Mutating a nanobody against the lipoprotein carrier LolA

The target is the outer membrane lipoprotein carrier protein LolA from a Flavobacteriaceae bacterium: MNNNKIKSVLALFFIAIMGFSQSDQRARNLLDQVSEVYASFETMSMTFAYQLDNATEGISQKEEGTILVANDKYKLTIMGIQQLFDGTSIYTIDDLNEEVIVQDESSLDNPLNPLDIFEFHKEGYLLQWDIAQRVSGRDIRYVKLIPTQAESQSKYLLLGIDTASKHLYKIIDLGINGTDTTFTVQEFVSNTPIEPKTFVFDEDKYANYYIDRF

The starting nanobody is: QVQLVESGGGLVQAGGSLRLSCAASGSIFITFISGWYRQAPGKERELVAAIDYRGDTNYADSVKGRFTISRDNAKNTVYLQMNSLKPEDTAVYYCNFAVLRLDGVQLRARLYWGKGTPVTVSS

Predicted starting complex, target first:
Amino acid sequence: MNNNKIKSVLALFFIAIMGFSQSDQRARNLLDQVSEVYASFETMSMTFAYQLDNATEGISQKEEGTILVANDKYKLTIMGIQQLFDGTSIYTIDDLNEEVIVQDESSLDNPLNPLDIFEFHKEGYLLQWDIAQRVSGRDIRYVKLIPTQAESQSKYLLLGIDTASKHLYKIIDLGINGTDTTFTVQEFVSNTPIEPKTFVFDEDKYANYYIDRF
Amino acid sequence: QVQLVESGGGLVQAGGSLRLSCAASGSIFITFISGWYRQAPGKERELVAAIDYRGDTNYADSVKGRFTISRDNAKNTVYLQMNSLKPEDTAVYYCNFAVLRLDGVQLRARLYWGKGTPVTVSS
Repeated sequence: MNNNKIKSVLALFFIAIMGFSQSDQRARNLLDQVSEVYASFETMSMTFAYQLDNATEGISQKEEGTILVANDKYKLTIMGIQQLFDGTSIYTIDDLNEEVIVQDESSLDNPLNPLDIFEFHKEGYLLQWDIAQRVSGRDIRYVKLIPTQAESQSKYLLLGIDTASKHLYKIIDLGINGTDTTFTVQEFVSNTPIEPKTFVFDEDKYANYYIDRF
Repeated sequence: QVQLVESGGGLVQAGGSLRLSCAASGSIFITFISGWYRQAPGKERELVAAIDYRGDTNYADSVKGRFTISRDNAKNTVYLQMNSLKPEDTAVYYCNFAVLRLDGVQLRARLYWGKGTPVTVSS
């Protein structure tokens, strides 16, 4: 009698613990496949739209940008700002104000990795299988990323993945302060040549800018 | 980390003027929009004025023609010039900056708020 009651109590306890600790395996497998696909590319080029919304404050802003990635280097362009990483230094070039900020990667706590845009699911999130949607002939699967850390600035993220190509389609970030952002990939091209000088800061072109070196 | 410091609040007679300032310090990649909000006791926070990175402005109907928002990009500072003040303008005024940060190569929008500066308009 006592052994059967003890076994039943332990079984319920184990089920409850397991139920609270699991991400959806399909979501993890899909996002792992995305990371592997992006890690296989030698170069990447994309155009994107970035939407910022906060209905309470009456903010709605949409901007378009580009990002180029090659050999652990990148060039990001959005809103008249360029950011270059040449493998050693980060240059933030503001053409509107004619200013450049130069930062050394070695002064940062975390090394820059262009592939991090596709790997943030690795830890710190509970993953859930979410809705599917058909967009312009593509089958998009959404995965919900629920932060597990209390200090997160996001309620959750939604990642839309093209299930055939394993390419990122969209990131929706629902902010804890009512600020939502949407990153949408408009065009994506992989493994085409990018000139190495693309990631090199042109000292002569910006000679008349105010340059602040850190 | 971004910190916002407001200044310029206080007590003023109806019909008077005040100029609020809000300076942002810390690491900012791009500022989309800066704005001023206010909250009177027992009321919800409301937009007063906003200015985006292009310089385009938006005002609440209740302040249009009396208040002017402006921005100094070099100082990362937004201002609110408040003219022809009325007792109903009495509130705590908060600035905000909606900034785009780079977390690794990932774009992250963050909204930062000041602690507020009280404005009292006496009749």

The site lies mostly on LolA's strands, where F48, Y50, L52, L76, I78, I81 and F183 offer hydrophobic surface, joined by M79 from a loop and P114 and I117 from a helical stretch. It also includes the acidic residues E57, E63 and D173. All structures here are computed, and the effects on binding are predicted from them rather than measured.

Mutated residues are always the nanobody's, and the partners they touch are LolA's. Numbering runs sequentially along each chain, with no antibody scheme. Each mutant is built on and compared with the working design, the best so far.

Y53→W/L111→G changes a CDR2 tyrosine that hydrogen bonds to E63 and rests against M79, and a CDR3 leucine that only grazes N54, E57, N177 and T179. The mutant ranks about level with the start and is not kept. W53 preserves the tyrosine's contacts and adds L96, while G111 just brushes Q153. Losses elsewhere, including the hydrogen bond from nanobody Y37 to the E57 backbone, may offset the larger ring's gain.

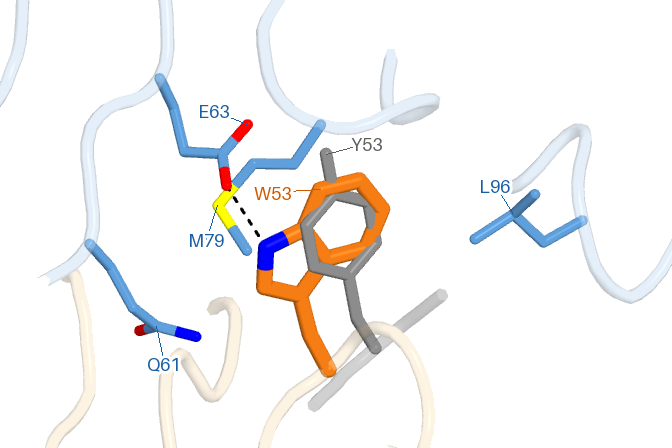
Y53→W beside LolA Q61, E63, M79 and L96, with the old side chain gray, the new one orange and target residues blue. Here and below, any dashes link polar atoms that lie close in one sampled model; the text counts only contacts that most of the models share.

L111→A shortens that same loosely engaged leucine on its own. Predicted binding is essentially unchanged, so the start remains the working design. A111 skims Q153, N177 and T179, suggesting that this side chain contributes little in the current pose.

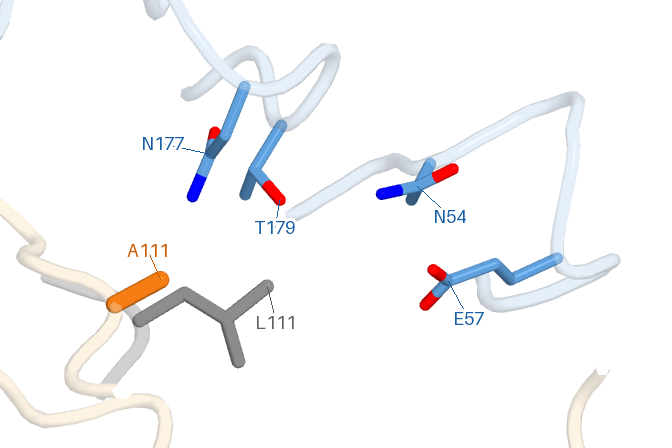
L111→A near LolA N54, E57, N177 and T179.

L102→M replaces a CDR3 leucine lying against L76 and Q83. The modelled interface is about as good as before, and leucine stays. Methionine keeps L76 and trades Q83 for I67 and Y74, while nanobody R54 loses its salt bridge to E63. This hydrophobic patch seems to accept either side chain.

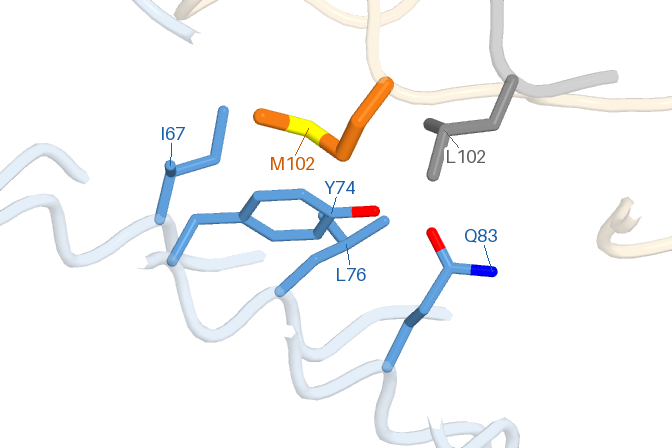
L102→M among LolA I67, Y74, L76 and Q83.

F32→I removes a CDR1 ring that touches Y50, L52, Q61, E63 and M79. The mutation is predicted to boost binding and enters the working design. I32 keeps only Q61 and M79, but elsewhere nanobody F29 reaches I78, A109 reaches L52, and R110 hydrogen bonds to S154. A compact, beta-branched side chain may let the surrounding loops settle better, even though it touches less itself.

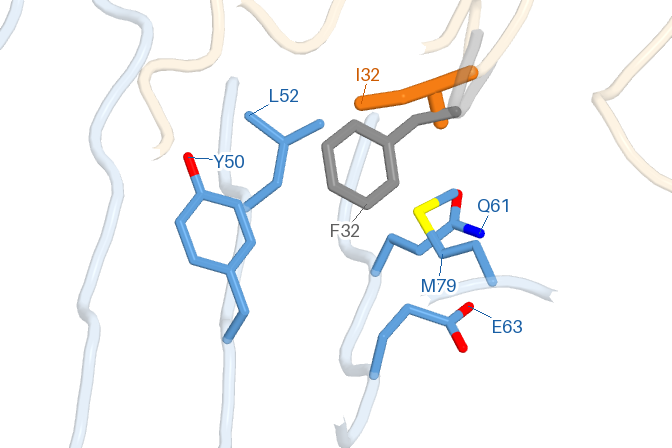
F32→I with LolA Y50, L52, Q61, E63 and M79.

I32→L/R108→W alters that isoleucine, seated on Q61 and M79, and a CDR3 arginine that forms a salt bridge with D173. This one is expected to be a weaker binder and is dropped. L32 retains only M79, and W108 lies against L157 and D173 with no charge to offer the acid. Losing the ion pair is a plausible cause, though leucine's different branching could also matter.

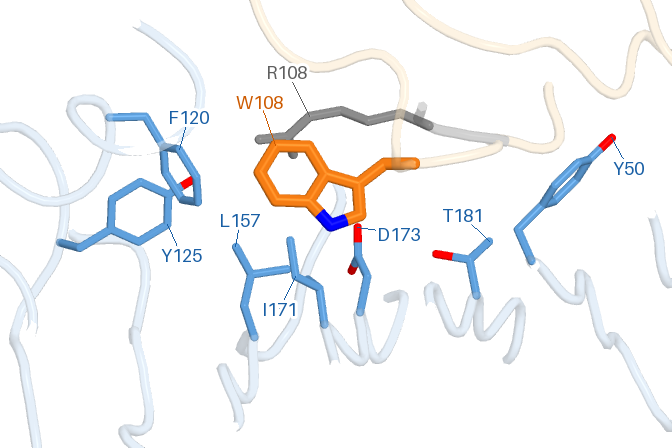
R108→W with nearby LolA residues, including Y125, L157 and D173.

F29→L/I32→L pairs the same swap at position 32 with a change to the CDR1 phenylalanine that covers L76, I78, I81 and Q83. The modelled interface deteriorates, so neither is kept. L29 reaches only Q83, while L32 touches L52 and M79. Leucine may be too small to span the ring's patch, but both mutants containing L32 do worse, so that mutation could be responsible too.

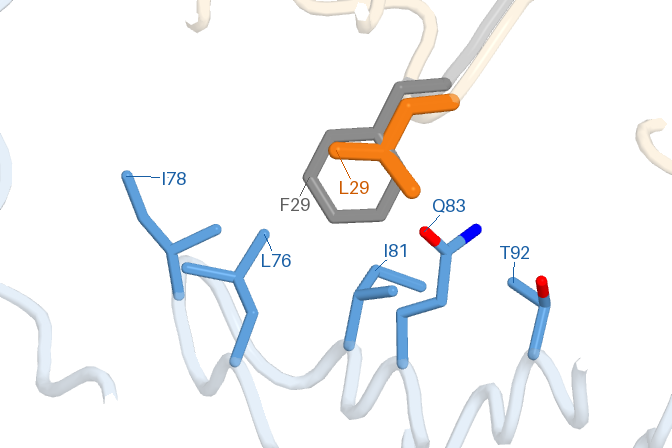
F29→L against LolA L76, I78, I81, Q83 and T92.

L100→R substitutes a CDR3 leucine in contact with Y50 and I78. By the model, the mutant is less likely to bind, and L100 stays. No reliable pose emerges, so there are no new contacts to read. Chemistry suggests that a charged group would be costly to bury against these largely nonpolar neighbours.

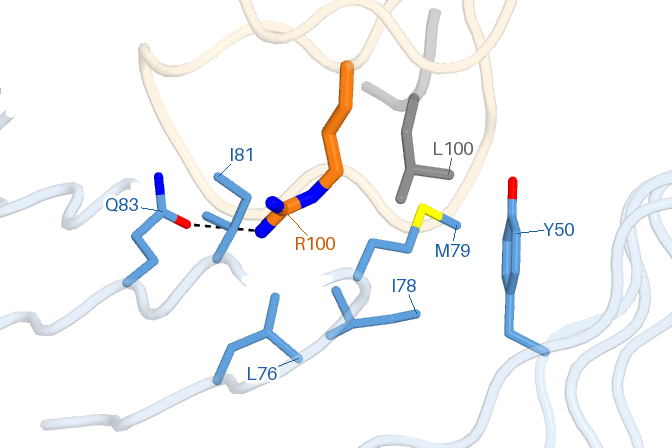
L100→R with LolA Y50, L76, I78 and neighbouring residues.

Y53→S/L100→H changes that leucine on Y50 and I78 again, along with the tyrosine, which now hydrogen bonds to E63 and touches M79 and L96. It ranks far worse and is discarded. Here too the nanobody cannot be placed with confidence. Serine is probably too short to do the ring's job and histidine may be too polar for its spot, but their effects cannot be separated.

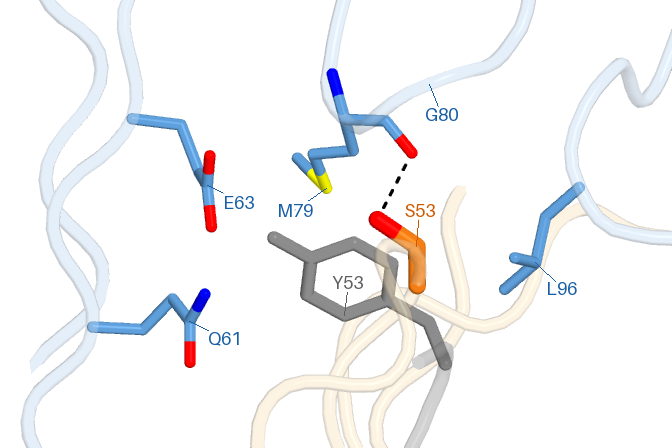
Y53→S near LolA Q61, E63, M79, G80 and L96.

R101→N/L107→M changes two CDR3 residues. R101 has no consistent partner, whereas L107 sits against F48, Y50 and L76 and makes a backbone hydrogen bond to Y50. The modelled interface improves greatly, and both mutations are carried forward. N101 likewise has no lasting contact, and M107 touches F48, Y50 and F183. Nanobody N73 also picks up N97, and L111 settles on N54. These modest changes hardly explain so large a gain. Removing a charge could affect the loop's shape, or methionine's flexibility could help, but neither can be credited alone.

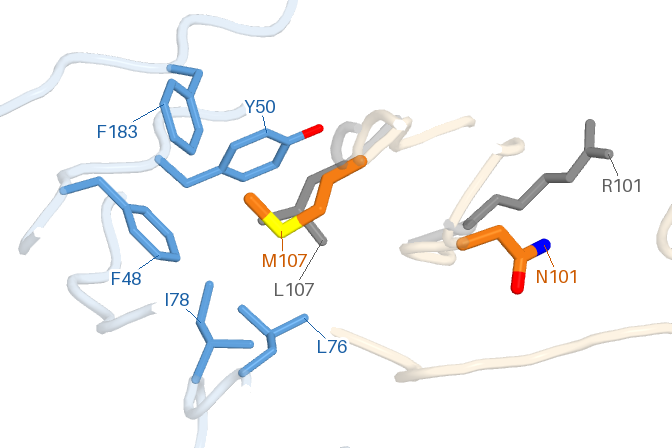
R101→N/L107→M with LolA F48, Y50, L76, I78 and F183.

I30→M/R110→Y replaces a CDR1 isoleucine on I78, M79 and I81, and a CDR3 arginine that hydrogen bonds to S154 and the Q153 backbone while pairing with D173. The combination is predicted to diminish binding sharply and is set aside. M30 still touches M79 and I81, but Y110 finds no stable partner. The loss of arginine's whole polar network looks like the larger cost, although it is not tested separately.

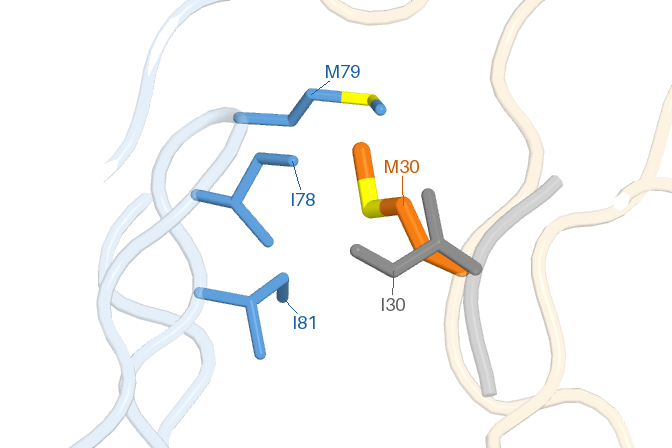
I30→M beside LolA I78, M79 and I81.

I30→L/L100→I swaps two residues for their isomers, the first touching I78, M79 and I81 and the second Y50 and I78. The result ranks worse, leaving the working design as it is. Both new side chains lose I78, and the CDR3 residues L102, V105 and A109 lose L76, I117 and Y50 respectively. With hydrophobicity almost unchanged, side-chain shape is the likely issue.

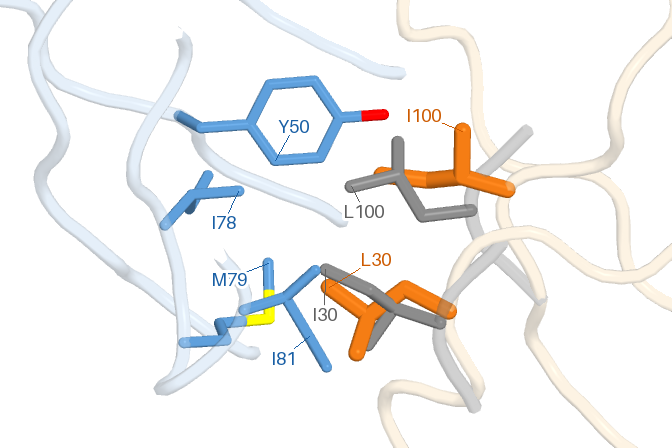
I30→L/L100→I with LolA Y50, I78, M79 and I81.

F29→Y/I32→F adds a hydroxyl to the ring lying on L76, I81, Q83 and T92, and restores phenylalanine where isoleucine meets Q61 and M79. A weaker binder is expected, and the pair is not adopted. F32 regains most of its original contacts, yet Y29 has no steady partner and nanobody R110 loses its hydrogen bond to S154. The hydroxyl may suit the mostly nonpolar patch poorly, and the result also fits the earlier preference for I32.

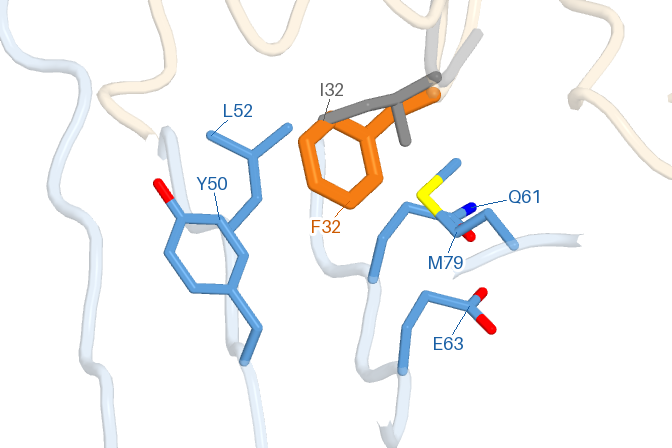
I32→F among LolA Y50, L52, Q61, E63 and M79.

I33→L/V105→L changes a CDR1 residue that just brushes I59 and a CDR3 valine against D116, I117 and F120. The model makes this mutant less likely to bind, so both are left behind. L33 now rests on I59, and L105 reaches M46, I67, I117, F118 and F183, with a backbone hydrogen bond to P114. However, the pose shifts and nanobody F29 comes away from L76, I81 and Q83. The extra CDR3 packing may come at the expense of CDR1.

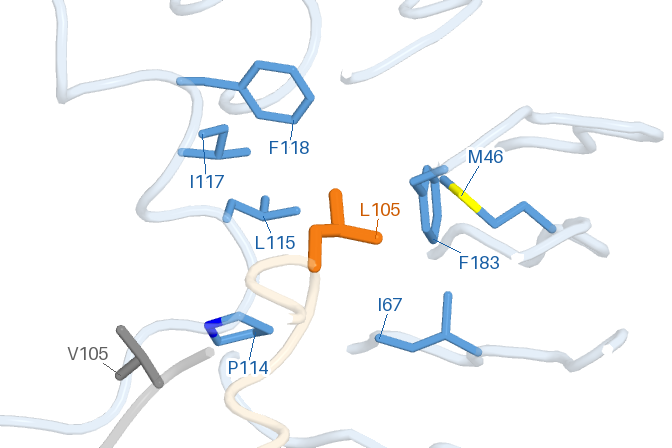
V105→L near LolA M46, I67, P114, I117, F118 and F183, with the old binder laid onto the new pose.

L100→W/R108→V enlarges the leucine on Y50 and I78 and shortens the arginine, which now hydrogen bonds to Y125 and S154 as well as pairing with D173. The modelled interface deteriorates, and the working design stands. W100 keeps only I78, while V108 touches D173 without any of those polar bonds. A poor fit for the bulky ring, the lost salt bridge, or both could account for it.

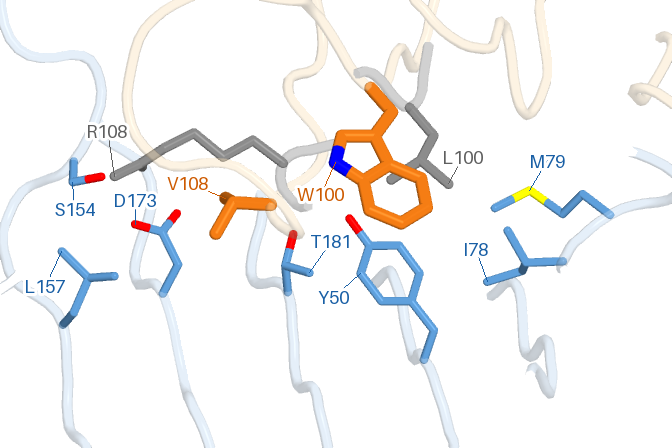
L100→W/R108→V with LolA residues including Y50, I78, S154 and D173.

I30→S/M107→L puts a small polar residue in place of the isoleucine on I78, M79 and I81, and returns leucine to the position facing F48, Y50 and F183. The mutant ranks better and becomes the working design. S30 only grazes M79 and I81, and L107 keeps methionine's partners. Nanobody I33, L102 and V105 gain Q61, Q83 and Y74 respectively, although F29 loses L76 and Q83. Less bulk at position 30 may give the loops room to adjust, but the two mutations are not tested apart.

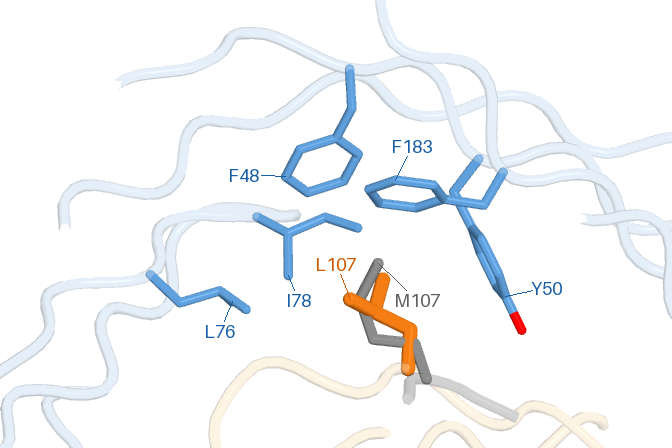
M107→L with LolA F48, Y50, L76, I78 and F183.

That design is the best overall. It carries I30→S/F32→I/R101→N, ranks far better than the start, and has a confidently predicted interface. Its sequence is: QVQLVESGGGLVQAGGSLRLSCAASGSIFSTIISGWYRQAPGKERELVAAIDYRGDTNYADSVKGRFTISRDNAKNTVYLQMNSLKPEDTAVYYCNFAVLNLDGVQLRARLYWGKGTPVTVSS

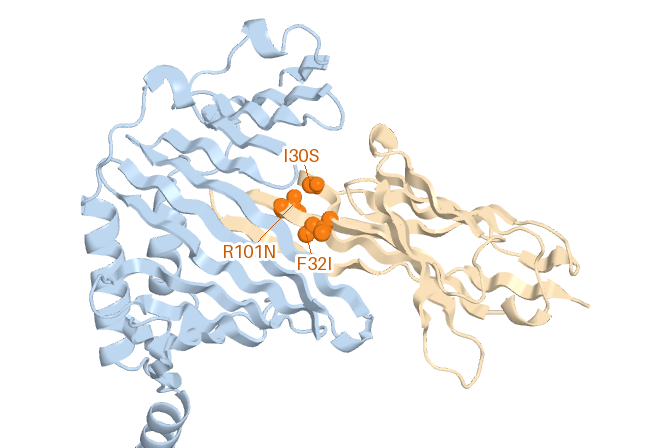
The final complex, with LolA pale blue, the nanobody pale orange and the side chains that differ from the start as orange spheres.

Against LolA, the predictions favor a hydrophobic CDR3, with L100 on Y50 and I78, L102 on L76, V105 by P114 and I117, and L107 on F48, Y50 and F183. Methionine appears acceptable at 102 and 107, while every mutant that replaces L100 does worse. In CDR1 they favor phenylalanine at 29 and isoleucine at 32, the only gain traced to a single mutation. Serine at 30 and asparagine at 101 belong to successful pairs despite making little contact.

Around that core, the favored design gives LolA's acids polar partners: nanobody Y37 and R45 at E57, Y53 and R54 at E63, and R110 at D173. Position 53 seems to suit an aromatic hydrogen-bond donor, and R108 and R110 look worth keeping, though that evidence comes from double mutants. The predictions argue against a charge at 100, and against adding bulk at 32 or 105 simply to touch more of the target, since a side chain can gain contacts while the interface as a whole gets worse.